Side-chain substitutions in a nanobody against bacterial acyl carrier protein

The nanobody covers a largely acidic surface of bacterial acyl carrier protein, where helices and adjoining loops present aliphatic side chains among glutamates and aspartates. Every structure described here, like every gain, loss or lack of change in binding, comes from computation rather than measurement.

The target sequence is: MADFEKIKSIIVEQLGVDESEVNIDAHFINDLGADSLDTVELVMALEEEFGVEISDEIAEKIQTVGDVIKHIDSLKQ

The starting nanobody is: QVQLVESGGGLVQAGGSLRLSCAASGIIFSRFTMAWYRQDPGKQRALVARIYIRGRTDYDDSVKGRFTISRDNAKNTVHLQMNSLKPEDTAVYYCNAERVVGDLDYWGQGTQVTVSS

Residues are numbered sequentially along each chain, without an antibody numbering scheme. The binder's CDR1 and CDR2 meet the target's stretch from Val12 to Val17, with CDR2 also reaching Asp38, while CDR3 lies across helical residues between Lys6 and Glu13 and between Ala45 and Glu49. Each variant is made from, and compared with, the best design so far, called the template. Substitutions always refer to the binder.

The variant combining p.Glu98Arg and p.Asp103Glu is predicted to bind the target far worse. In the template, Glu98 only grazes the target's Glu13, while Asp103 forms a salt bridge with the target's Lys6 and lies near the like-charged Glu49. The variant has no reliable bound model, so neither the charge reversal nor the longer acid can be singled out.

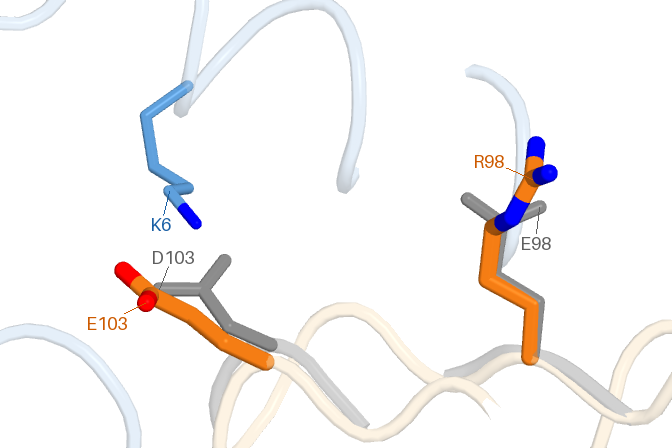
The p.Glu98Arg and p.Asp103Glu variant is laid onto the template's pose near target Lys6, with old side chains gray, new ones orange and target residues blue. Only one of the repeated predictions is pictured each time, with dashes for its possible hydrogen bonds; the text follows the consensus of the predictions, so the two can differ.

For p.Ile53Leu, the predicted result is an improvement. Both isomers rest against the target's Glu13 and Gln14, so the contacts do not explain the gain, although leucine's more distant branch point may fit better. This variant becomes the template.

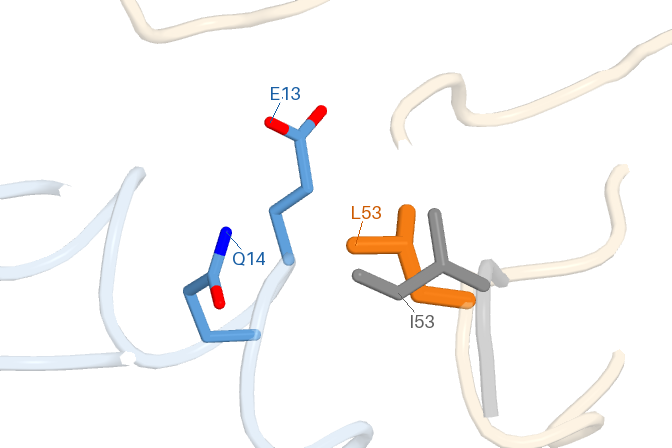
The p.Ile53Leu substitution is shown beside target Glu13 and Gln14.

With p.Thr33Asn and p.Arg54Trp together, affinity is expected to be far lower than the template's. Thr33 normally hydrogen bonds to the target's Glu13. Arg54 lies against the target's Leu15, hydrogen bonds to its backbone and pairs with Asp38. Tryptophan cannot supply that charge, and asparagine has a different reach from threonine; either could explain why no dependable complex emerges.

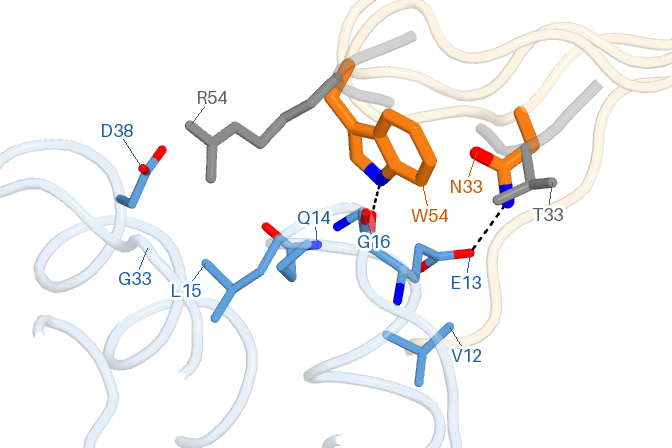
The p.Thr33Asn and p.Arg54Trp substitutions are shown with target residues including Glu13, Leu15 and Asp38.

When p.Tyr52Phe is paired with p.Val101Gln, the nanobody is modelled as binding much less strongly than the template. Tyr52 originally touches the target's Val12, and Val101 nestles among Ile10, Ala45, Glu48 and Glu49. The variant cannot be placed with confidence. A longer, polar glutamine may suit that partly nonpolar site poorly, but this pair alone cannot establish the cause.

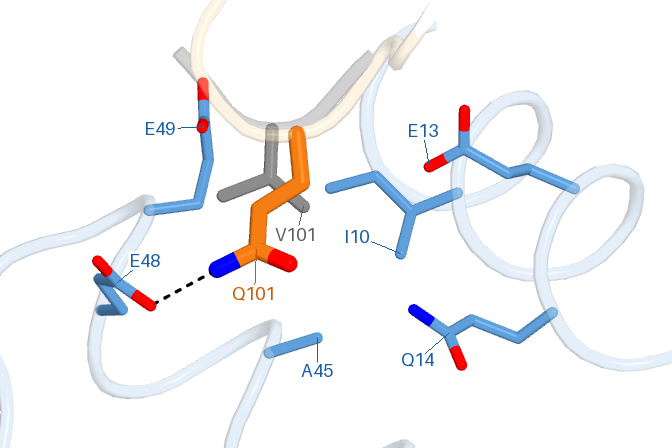
The p.Val101Gln substitution is shown among target residues including Ile10, Ala45, Glu48 and Glu49.

The p.Arg54Lys variant is predicted to bind about as well as the template. Lysine loses the hydrogen bond to the backbone of the target's Leu15, but still lies against that residue and forms the salt bridge with Asp38. A long, positive side chain thus seems to matter more than that hydrogen bond. The template keeps arginine.

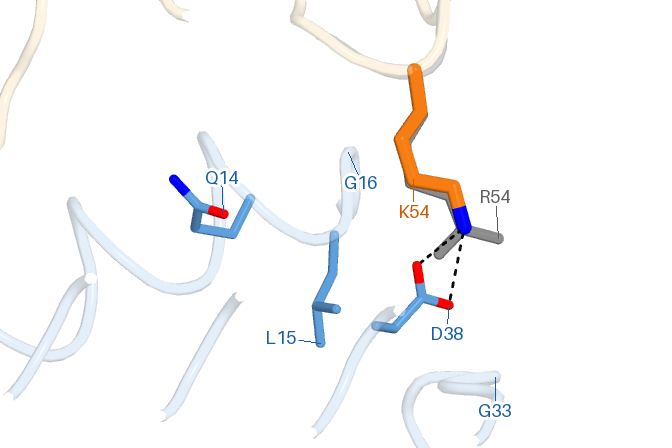
The p.Arg54Lys substitution is shown with target residues including Leu15 and Asp38.

The computed verdict on p.Gly102His is an improvement. Histidine preserves glycine's backbone hydrogen bond to the target's Glu49 and adds a ring that leans on Glu48. Elsewhere, the binder's Asp103 escapes its close approach to Glu49, and Arg54 gains contact with the target's Gln14 and a hydrogen bond to the backbone of Gly33. Both added packing and reduced repulsion may contribute. His102 joins Leu53 in the template.

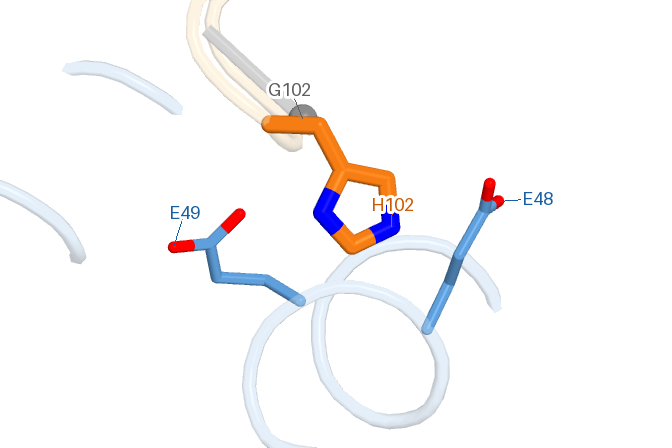
The p.Gly102His substitution is shown beside target Glu48 and Glu49.

For p.Arg54Leu combined with p.Asp103Lys, predicted affinity falls far below the template's. Leucine cannot reproduce Arg54's salt bridge with the target's Asp38 or its hydrogen bonds to the backbone of Leu15 and Gly33. Lysine at 103 would meet the target's Lys6 with a like charge. No credible pose results, and the two effects cannot be separated.

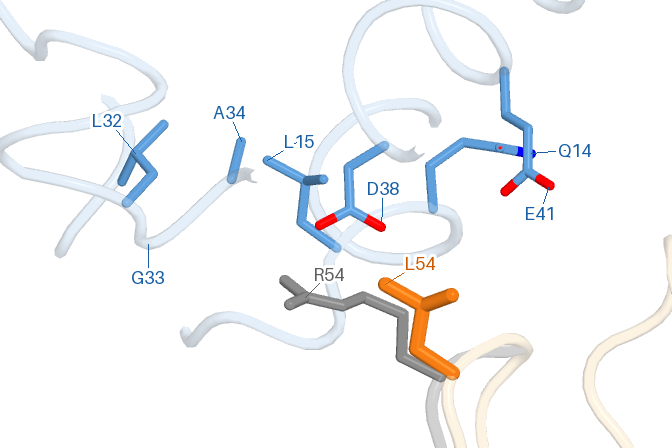
The p.Arg54Leu substitution is laid onto the template's pose near target residues including Leu15, Gly33 and Asp38.

Assessed alone, p.Tyr52Phe is expected to bind about as strongly as the template. Tyrosine now sits against the target's Gly16, whereas phenylalanine sits against Val12, and the binder's Arg54 loses its contacts with Gln14 and Gly33. The hydroxyl appears dispensable, which points to p.Val101Gln as the likelier problem in the earlier pair, although the template has since changed. Tyr52 is retained.

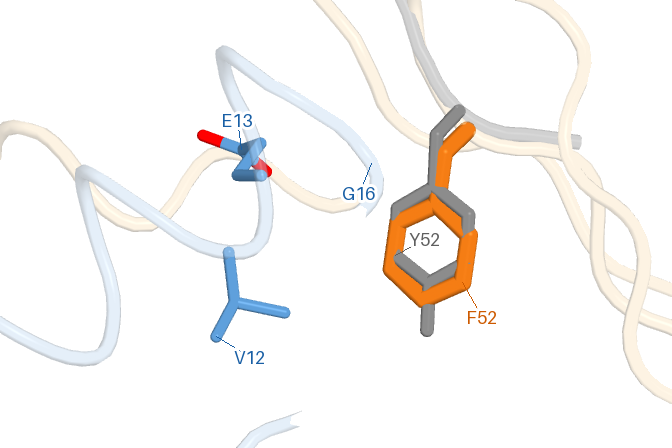
The p.Tyr52Phe substitution is shown with target Val12, Glu13 and Gly16.

The p.Val100Arg variant binds far worse in the prediction. Val100 fits against the target's Lys6, Ser9, Ile10 and Glu13, with backbone hydrogen bonds to Lys6 and Glu13. With arginine, the bound arrangement becomes uncertain. So long a side chain probably crowds this close approach to the helix and brings positive charge near Lys6.

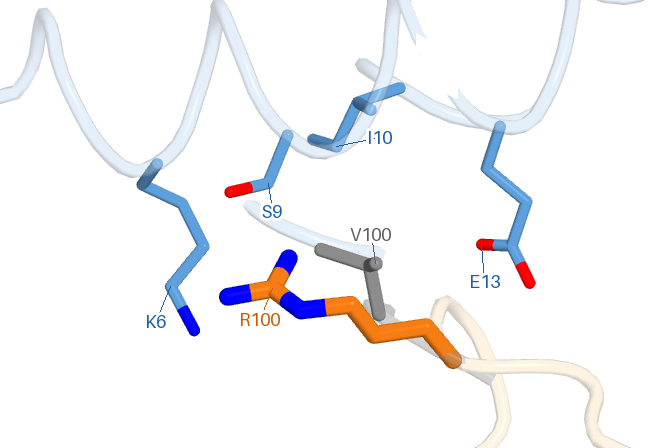
The p.Val100Arg substitution is shown with target Lys6, Ser9, Ile10 and Glu13.

The modelled effect of p.Arg99Lys is a setback. Arginine forms a salt bridge with the target's Glu48, whereas lysine only brushes Glu48 and Glu13; the binder's Arg54 also loses touch with Gln14. Unlike at position 54, charge alone seems insufficient, perhaps because the bridge needs arginine's longer reach and broad guanidinium group.

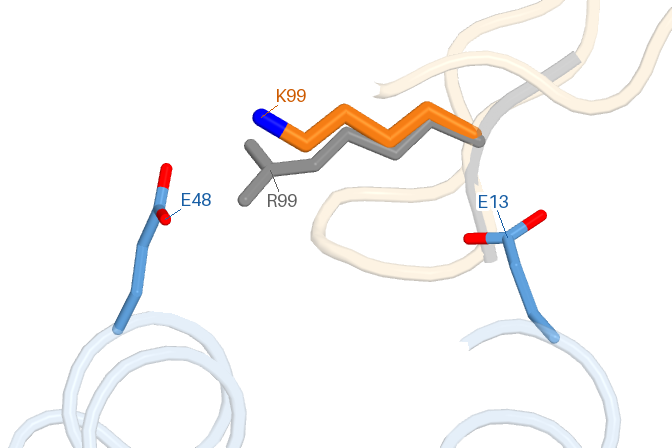
The p.Arg99Lys substitution is shown with target Glu13 and Glu48.

The computed affinity of the p.Val101Ala variant is far lower than the template's. Alanine lacks the branches with which valine fills the space among the target's Ile10, Ala45, Glu48 and Glu49, and no trustworthy complex is found. Together with the glutamine result, this suggests a site that needs compact nonpolar bulk.

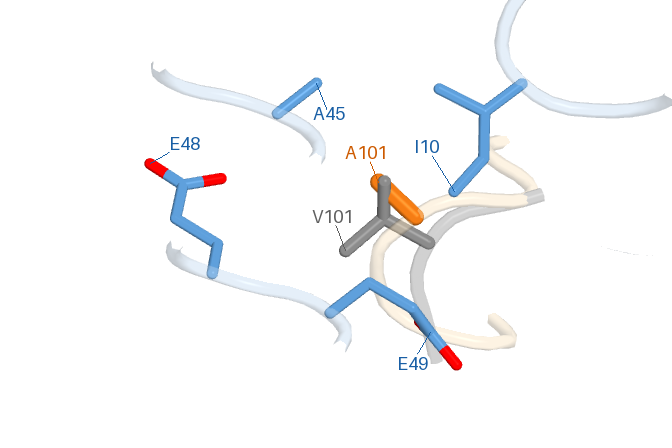
The p.Val101Ala substitution is shown among target Ile10, Ala45, Glu48 and Glu49.

With p.His102Pro, the nanobody is predicted to bind much less strongly than the template. Histidine contacts the target's Glu48 and, like glycine before it, hydrogen bonds to Glu49 through its backbone. Proline has no amide hydrogen to donate and restricts the loop's shape, either of which may account for the absence of a reliable pose.

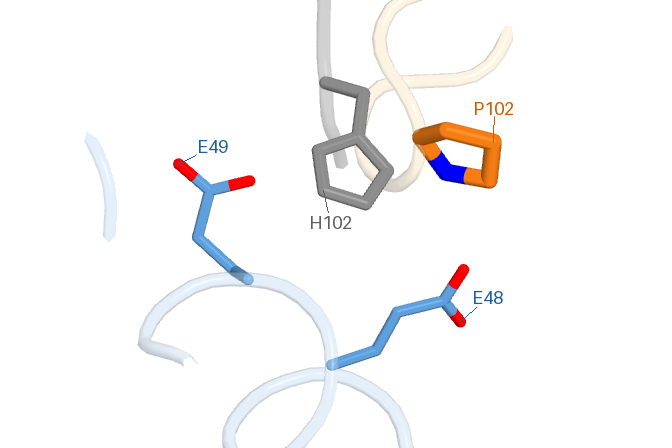
The p.His102Pro substitution is shown beside target Glu48 and Glu49.

The p.Arg56Glu variant is expected to bind far worse. Arg56 lies over the target's Gly16 and hydrogen bonds to the backbone of Gly16 and Val17. Glutamate cannot donate such bonds and would bring negative charge near the target's Asp18, plausible reasons why its binding mode remains unresolved.

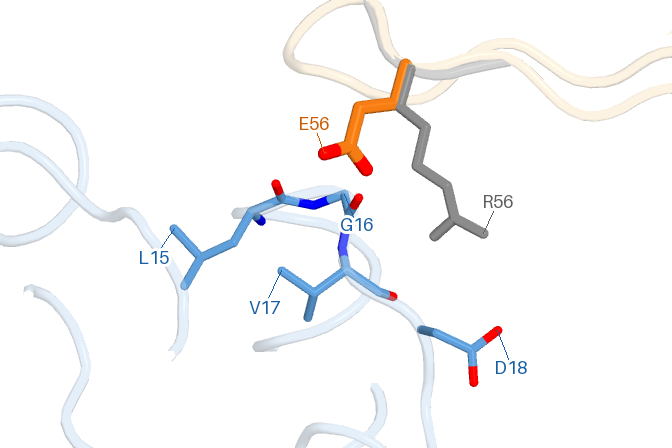
The p.Arg56Glu variant is laid onto the template's pose near target Leu15, Gly16, Val17 and Asp18.

For p.Thr33Pro with p.Leu53Lys, the predicted result is a large setback. Proline removes the hydroxyl available for hydrogen bonding to the target's Glu13, while lysine puts a flexible, charged chain where leucine meets Glu13 and Gln14. The pair yields no convincing complex, and either substitution could be responsible.

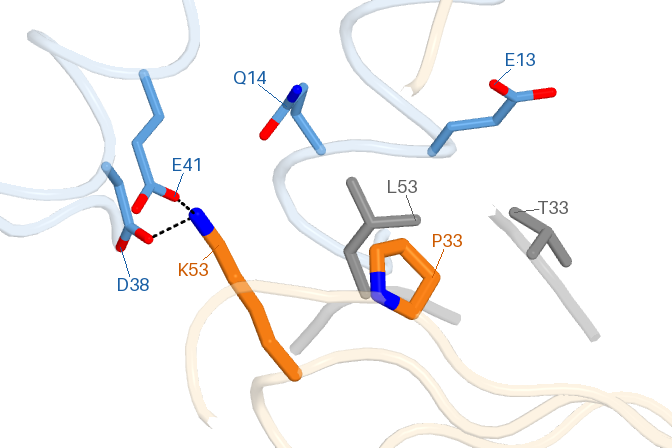
The p.Thr33Pro and p.Leu53Lys substitutions are shown with target Glu13, Gln14, Asp38 and Glu41.

With p.Glu98Ser and p.Val100Ala together, modelled affinity is higher than the template's. Serine, like glutamate, makes only glancing contact with the target's Glu13, but carries no charge to repel it. Alanine keeps the backbone hydrogen bonds to the target's Lys6 and Glu13 and still rests on Ser9 and Ile10, although its packing against Lys6 and Glu13 is gone. The binder's Arg54 loses its hydrogen bond to Gly33. Reduced repulsion or an easier fit may explain the gain, but neither substitution is tested alone. Both enter the template.

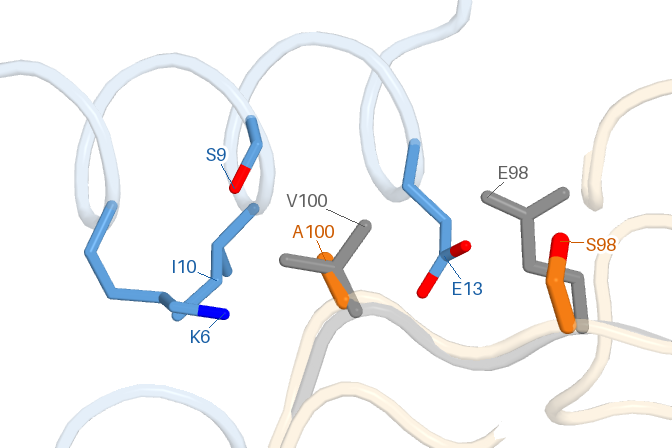
The p.Glu98Ser and p.Val100Ala substitutions are shown with target Lys6, Ser9, Ile10 and Glu13.

The p.Arg54Thr variant is computed to bind much less strongly than this template. Arginine lies along the target's Leu15 and Asp38 and forms a salt bridge with the latter; short, uncharged threonine gives no secure pose. Of the replacements tried here, only lysine is tolerated, which suggests a need for reach and positive charge.

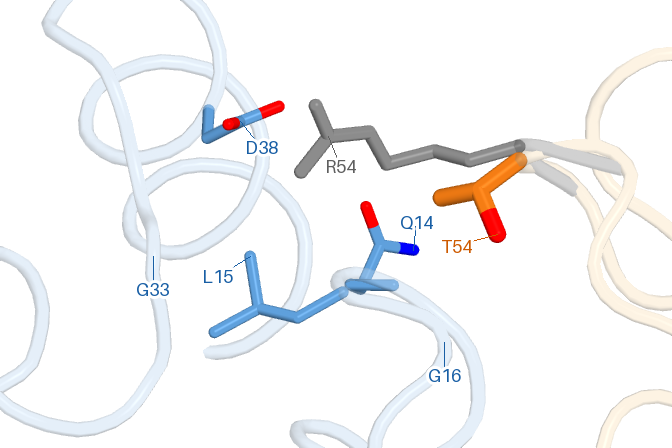
The p.Arg54Thr variant is laid onto the template's pose near target residues including Leu15 and Asp38.

The best design overall therefore carries p.Ile53Leu, p.Glu98Ser, p.Val100Ala and p.Gly102His. It is predicted to bind far better than the starting nanobody, with a confidently modelled interface.

Its sequence is: QVQLVESGGGLVQAGGSLRLSCAASGIIFSRFTMAWYRQDPGKQRALVARIYLRGRTDYDDSVKGRFTISRDNAKNTVHLQMNSLKPEDTAVYYCNASRAVHDLDYWGQGTQVTVSS

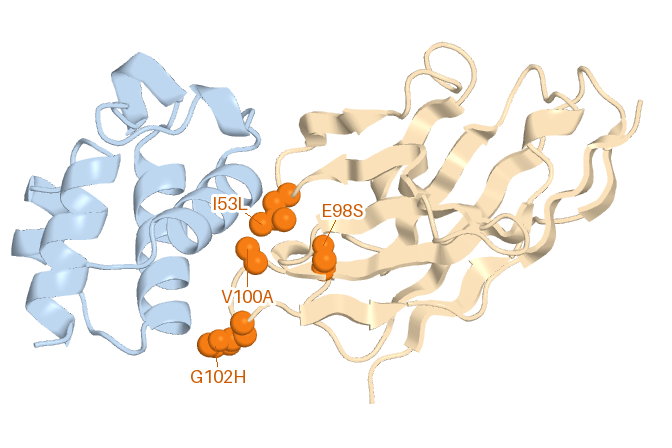
The final complex is shown with the target pale blue, the binder pale orange and side chains that differ from the start as orange spheres.

Against this target, the predictions favor long, positive side chains aimed at particular acids: arginine or lysine at binder position 54 for Asp38, arginine at 99 for Glu48, and arginine at 56 for the loop backbone and, in the final model, Asp18. Between them they favor close packing, with leucine at 53 on the target's Glu13 and Gln14, an aromatic ring at 52 near Val12, and valine at 101 among Ile10, Ala45, Glu48 and Glu49. A small residue at 100, best as alanine alongside Ser98, and histidine at 102 keep the CDR3 backbone hydrogen bonded to the target. The binder's Thr33 and Asp103 pair with the target's Glu13 and Lys6 and seem worth keeping, though neither is varied alone.

The predictions argue against removing the charge at 54, reversing it at 56, using lysine at 99, shrinking Val101 or making it polar, and placing proline at 102. Nor do they favor adding positive charge indiscriminately: even on this acidic surface, arginine at 100 fares poorly, so a charged side chain appears useful only where it has room and a partner within reach.